# Side-chain swaps in a nanobody against YvbK

The target is the putative N-acetyltransferase YvbK from Bacillota.

Target sequence: MKIRKVLENKKAYIDLLLLADEQESMIDKYLERGEMFVLDDDGVKAECVVTKEGDGIYEIKSIAVKPDCQRKGYGKN

Starting nanobody, numbered sequentially along the chain: QLQLVESGGGLVQAGGSMRLSCAASRNIILYTVGWHRQAPGKQRELVAKIFIHHIYYADSVKGRFTISRDNTKNTVYLQMNSLKVEDTAVYYCAAWFKHQGGPYWGQGTQVTVSS

Predicted starting complex, target first:
Amino acid sequence: MKIRKVLENKKAYIDLLLLADEQESMIDKYLERGEMFVLDDDGVKAECVVTKEGDGIYEIKSIAVKPDCQRKGYGKN
Amino acid sequence: QLQLVESGGGLVQAGGSMRLSCAASRNIILYTVGWHRQAPGKQRELVAKIFIHHIYYADSVKGRFTISRDNTKNTVYLQMNSLKVEDTAVYYCAAWFKHQGGPYWGQGTQVTVSS
């Protein structure tokens, strides 16, 4: 299980991004400027996008876990 | 439920070092995990937090405290160096996920720094 930074083609993971944000136009407001990470656990199972909003301040703009993996406890109680 | 257990607190002389551990009952890799502290008569304050590699430190502890995680043990650490009497407090671990309630809190561990 590893966290990997996505350097190119962030929309390869559009299905995960749409779980967090229903509209692609809303995703477009932050995706390019954001840092994107994926959770690789025998394939990509989760994503997050983080933006820097100030000095030492970051915001999680998107976070989603595939529905069939949520029972593993990655990000849901 | 997510449960958090802090350990590693105790008595230490000023200038000394101590490491706190926060062990989680389940995987916390996508949680934000933070250390807070509460001195007697004061409000609980955030000391440090970590999400993936994004780290925040309060100004009062920058350069002296280091937050880190071991995802294989579901554990977050706070390494405290150059301790001051002013660092005396109960230290609490907290974890939260962006769209869910919380945070989930541990019971705390006492750190006492003597001069």

Every structure and effect described here comes from computational prediction, not from measurement.

## 1. H54F

Binder H54, in CDR2, hydrogen-bonds to target E35 and lies against target V50 and Y58. Swapping it for phenylalanine is predicted to be very helpful, and this mutant becomes the template. F54 gives up the hydrogen bond but keeps all three neighbors and adds target F37 and K52. A larger, nonpolar ring probably suits this largely hydrophobic patch.

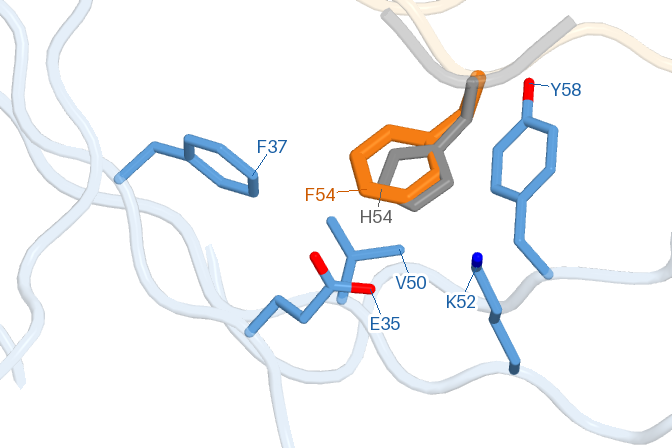
H54F beside target E35, F37, V50, K52 and Y58, with the old side chain gray, the new one orange and target residues blue. Throughout, dashed lines are the polar contacts of just the one model drawn; the discussion ignores those that don't recur across predictions.

## 2. T32R+I50R

T32 in CDR1 grazes target Y58 and I60, while I50 in CDR2 just reaches that same Y58. The pair is predicted to be very harmful, so the template stays. No reliable pose emerges to explain this, though two long, charged side chains may be hard to accommodate.

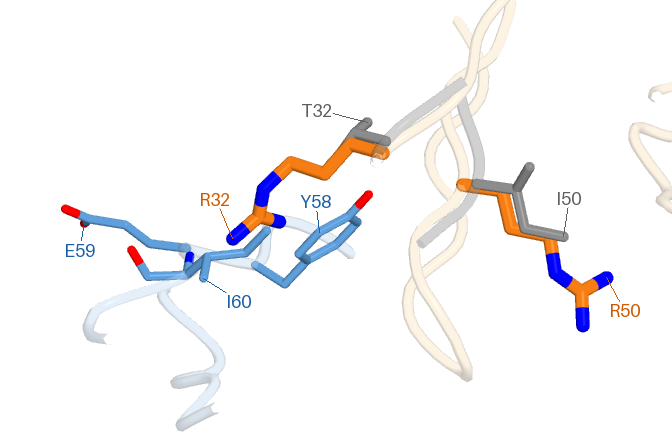
T32R+I50R laid onto the template's pose, near target Y58, E59 and I60.

## 3. I29Q

In CDR1, I29 rests on target M1 and I3. Glutamine here is predicted to be harmful and is dropped. Q29 retains only target I3, suggesting that a polar amide covers this nonpolar spot less well.

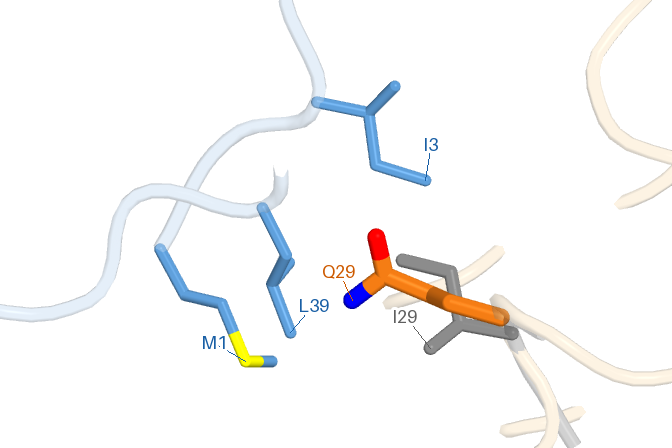
I29Q with target M1, I3 and L39.

## 4. I55L

I55 in CDR2 only brushes target G56 and Y58. The swap is predicted to be harmless but brings no gain, leaving the template unchanged. L55 makes the same faint contacts, so side-chain shape probably matters little here. Elsewhere, binder K98 gains a hydrogen bond to the target K61 backbone.

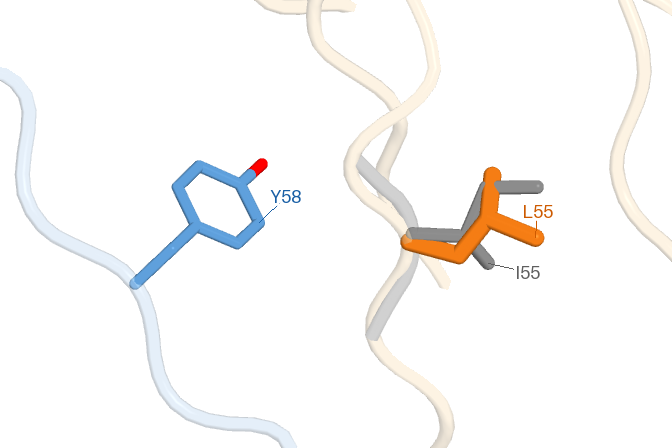
I55L next to target Y58.

## 5. I55K+F97M

This mutant alters the peripheral I55 along with CDR3's F97, which touches target I63, V65 and G75. The predicted effect is neutral, and the template stands. K55 stays at the margin, while M97 keeps target I63 and G75. Methionine may be large and nonpolar enough to stand in for the ring.

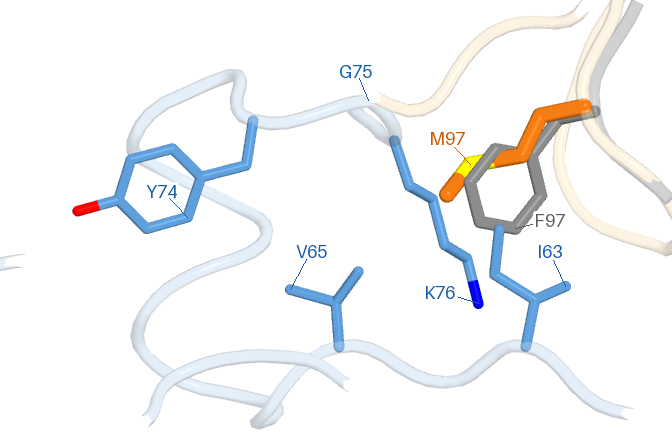
F97M among target I63, V65, Y74, G75 and K76.

## 6. H53E+Y56S

Within CDR2, H53 leans on target F37 and Y56 skims target G56. Together the swaps are predicted to be helpful, and both enter the template. E53 still meets target F37, S56 lightly touches target G56 and Y58, and binder K98 gains a hydrogen bond to the target K61 backbone. The contacts do not clearly explain the gain, especially as E53 sits near the like charge of target E35. Neither swap can be credited alone.

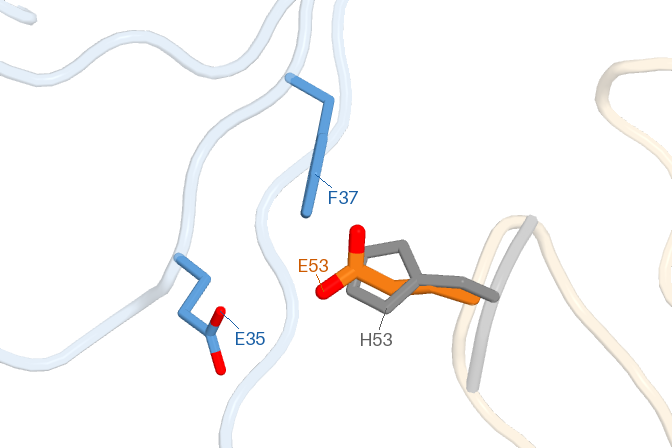
H53E beside target E35 and F37.

## 7. R26N+F97A

R26 in CDR1 hydrogen-bonds to the target G73 backbone, and F97 covers target I63 and G75. Predicted to be harmful, this mutant is set aside. N26 bonds to the target N77 backbone instead, while A97 has no lasting contact. Binder I29 also loses target L39, and K98 loses target I60. Removing the ring may leave a gap, though either swap could contribute.

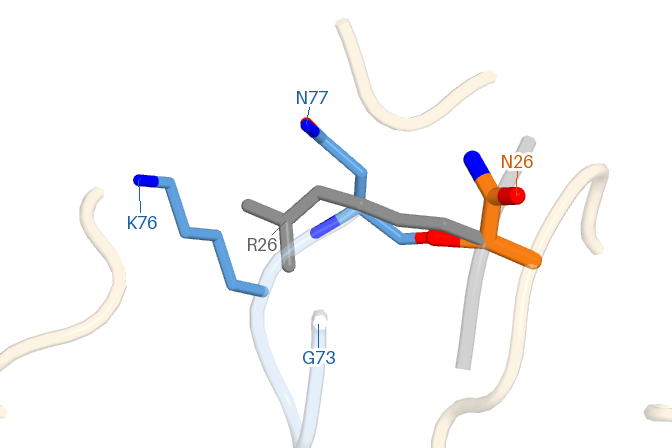
R26N with target G73, K76 and N77.

## 8. Y31P

CDR1's Y31 lies over target G75 and hydrogen-bonds to its backbone. Proline is predicted to be severely harmful, so tyrosine stays. The mutant cannot be placed on the target with confidence. Proline removes the aromatic ring and constrains the backbone, and either change could unsettle the loop.

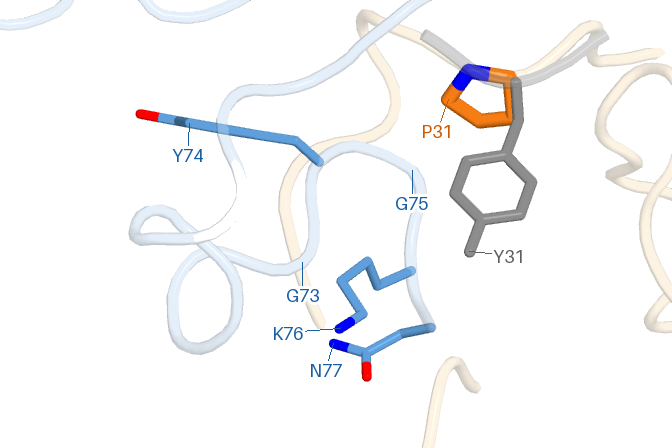
Y31P by the target loop from G73 to N77.

## 9. Y31S+I52M

Y31 contacts target G75, and I52 in CDR2 sits against target I3 and F37. This combination is predicted to be very harmful and is not kept. M52 adds target C48 and binder L30 reaches target G75, but S31 has no stable partner, and binder I29, F97 and K98 each lose a contact. Alongside the proline result, this hints that the tyrosine ring matters, without clearing I52M.

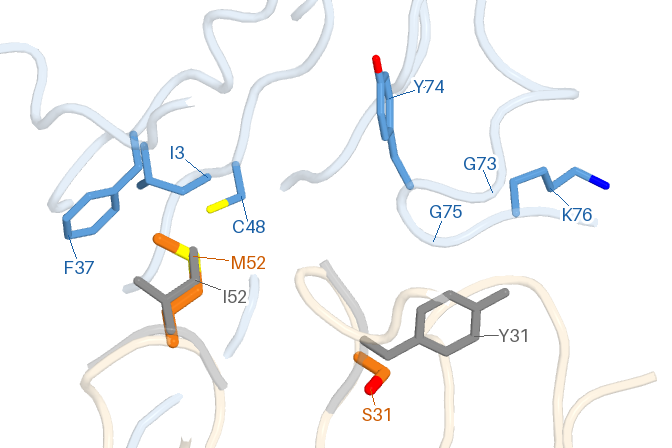
Y31S+I52M with target I3, F37, C48 and G73 to K76.

## 10. F54V

F54 spans target E35, F37, V50 and Y58, with a backbone hydrogen bond to the last. Valine is predicted to be strongly harmful, and the template keeps its ring. V54 touches only target Y58, and binder I29 loses target L39. Valine is hydrophobic but apparently too short to bridge the patch.

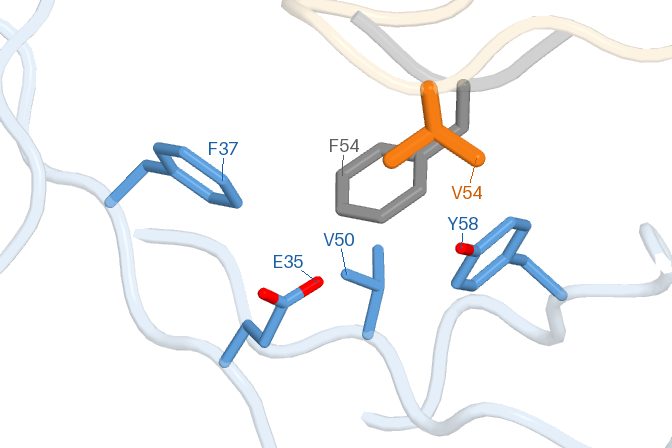
F54V facing target E35, F37, V50 and Y58.

## 11. K49L+I50K

In CDR2, K49 presses against target Y58, which I50 only grazes. The mutant is predicted to be very harmful and is discarded. Neither new residue holds a target contact, and binder K98 loses its bond to target K61. Both mutants with a positive charge at binder position 50 fare badly, so I50 may support the nanobody's own structure, although neither isolates that swap.

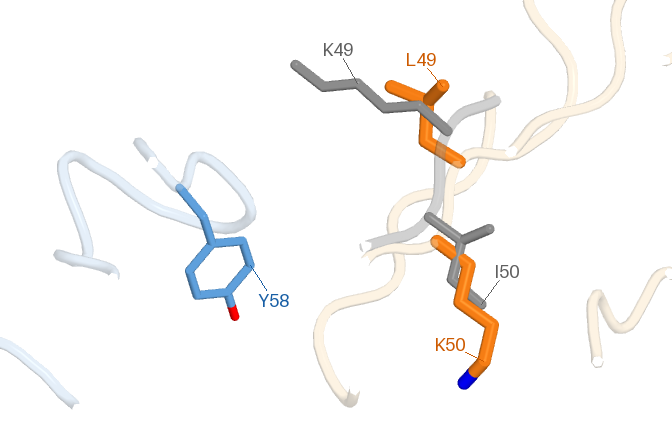
K49L+I50K near target Y58.

## 12. F54N

Asparagine replaces the ring that covers target E35, F37, V50 and Y58. The prediction is a very harmful change, so F54 remains. N54 keeps target V50 and Y58 and hydrogen-bonds to target K52, while binder E53 forms a salt bridge with target K5. These polar gains seem unable to repay the lost nonpolar contact.

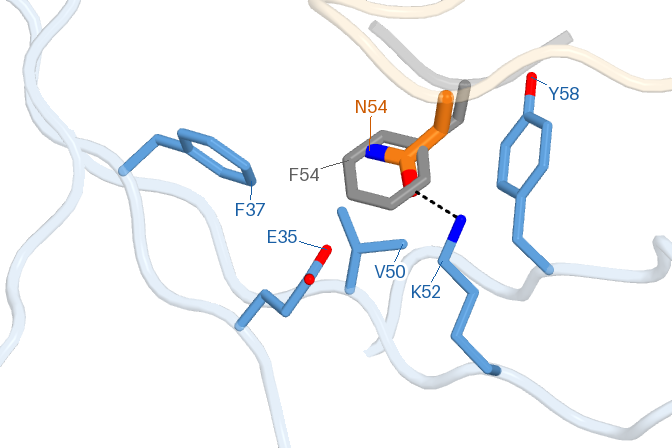
F54N among target E35, F37, V50, K52 and Y58.

## 13. F97R+Q100D

In CDR3, F97 meets target I63 and G75, and Q100 lies along target K76. Changing both is predicted to be highly harmful, and neither swap is carried forward. R97 keeps only target I63, and D100 still touches target K76. Binder K98 loses target I60, and I29 loses target L39. As with alanine, taking nonpolar bulk from position 97 may disturb other contacts, but aspartate could share the blame.

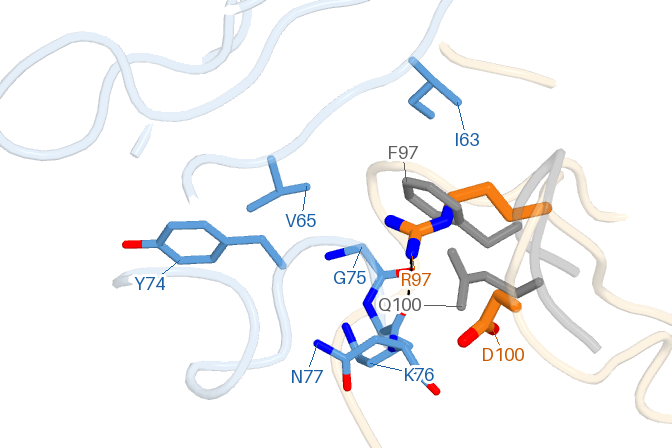
F97R+Q100D with target I63, V65 and Y74 to N77.

## 14. R26T

R26 donates a hydrogen bond to the target G73 backbone. Threonine is predicted to be harmless, with no advantage, so the template is unchanged. T26 makes no persistent contact, which suggests the bond is worth little.

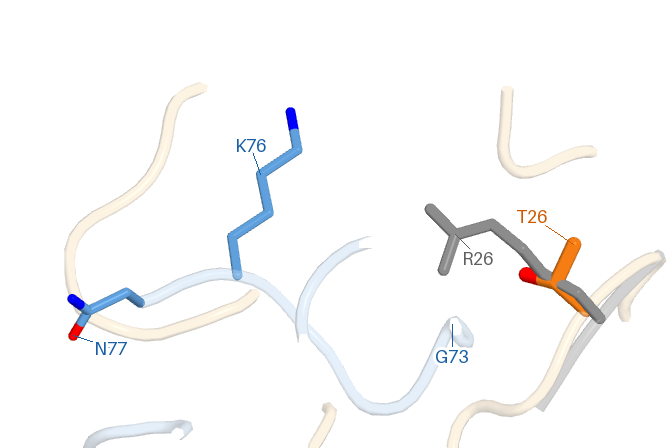
R26T near target G73, K76 and N77.

## 15. H99G

H99 in CDR3 has no consistent contact with the target. Glycine is predicted to be helpful and joins the template. G99 has no such contact either. Binder Y31 loses its hydrogen bond to target G75, and K98 loses its bond to target K61 and its contact with target I63. The contacts do not explain the benefit; glycine may let the loop bend more comfortably.

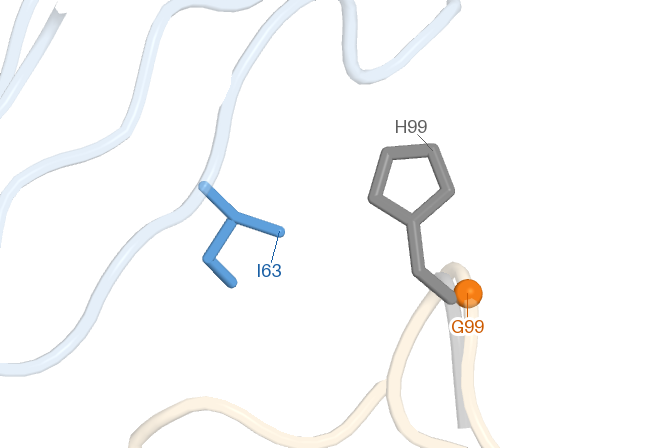
H99G with target I63.

## 16. F54L

The template's F54 still rests on target E35, F37, V50 and Y58. Leucine is predicted to be very harmful and is not adopted. L54 holds target V50 and Y58, with a backbone hydrogen bond to the latter, but misses the other two. Binder N27 and I29 lose target M1 and L39, respectively. With histidine, valine and asparagine also inferior, the site appears to favor a broad, nonpolar ring.

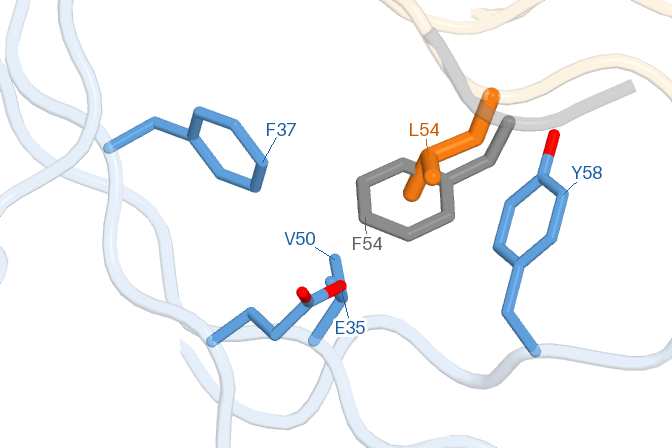
F54L against target E35, F37, V50 and Y58.

## 17. R26K

This swap preserves the charge of R26, which bonds to the target G73 backbone. It is predicted to be neutral, and the template stays. Like threonine, lysine makes no lasting contact, again implying that the bond is dispensable.

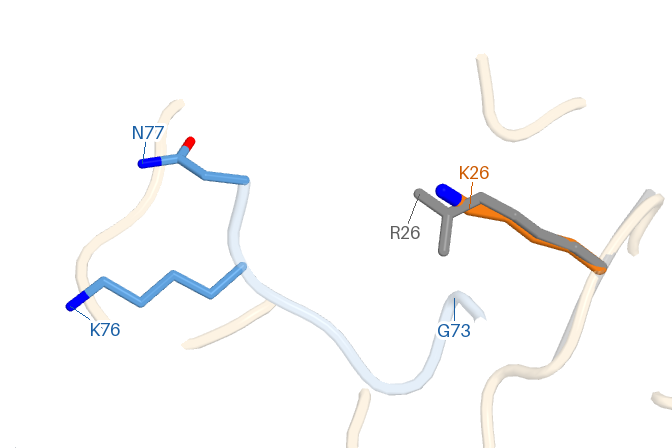
R26K beside target G73, K76 and N77.

## 18. F97M+Q100V

F97 touches target I63, V65 and G75, while Q100 meets target K76 and hydrogen-bonds to the target G75 backbone. The pair is predicted to be harmful and is left out. M97 retains only target I63, and V100 disengages. Binder Y31 loses target G75, though L30 gains target L39. Since F97M was tolerated in mutant 5, suspicion falls on Q100V, but the template and partner swap both differed there.

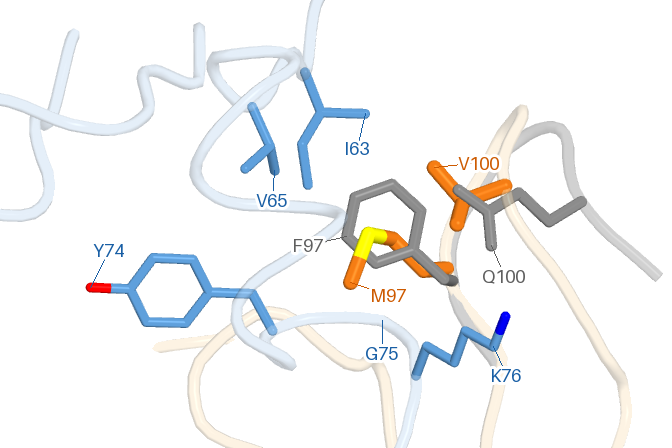
F97M+Q100V with target I63, V65 and Y74 to K76.

## What the predictions favor

The best design carries H53E+F54 in place of the two starting CDR2 histidines; its full set of swaps is H53E+H54F+Y56S+H99G. It is predicted to be far better than the start, with a confidently modelled interface.

Final sequence: QLQLVESGGGLVQAGGSMRLSCAASRNIILYTVGWHRQAPGKQRELVAKIFIEFISYADSVKGRFTISRDNTKNTVYLQMNSLKVEDTAVYYCAAWFKGQGGPYWGQGTQVTVSS

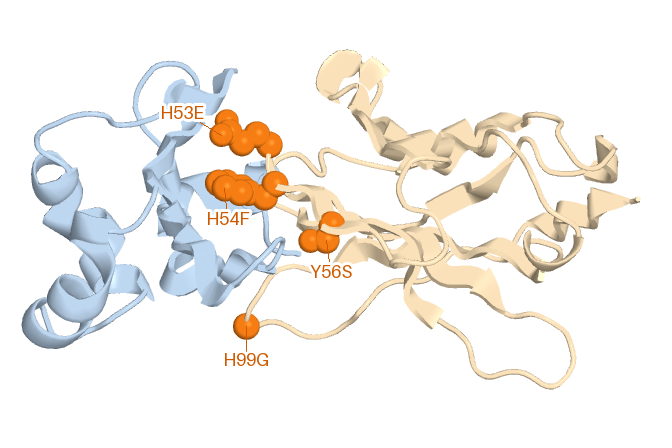
The final complex, with the target pale blue, the binder pale orange and side chains that differ from the start as orange spheres.

The predictions favor hydrophobic coverage of the target's strands. The clearest preference is phenylalanine at binder position 54, across target F37, V50 and Y58. Nearby, binder F51, never varied, covers target C48, V50, I60 and I63, while binder I29 and I52 cover target I3, L39 and F37 between them. Binder position 97 seems to need a large nonpolar side chain against target I63.

Around that core, binder L30, Y31 and Q100 meet the target's Y74 to K76 loop, with an aromatic ring apparently preferred at 31 and glutamine at 100. Binder K98 hydrogen-bonds to the target I60 backbone. Glycine is favored at binder position 99, as is E53 paired with S56, while positions 26 and 55 tolerate the replacements tested singly.

The predictions argue against smaller or polar residues at binder position 54, glutamine at 29 and proline at 31. Less certainly, because the evidence comes from paired swaps, they also disfavor positive charges at 32, 50 and 97.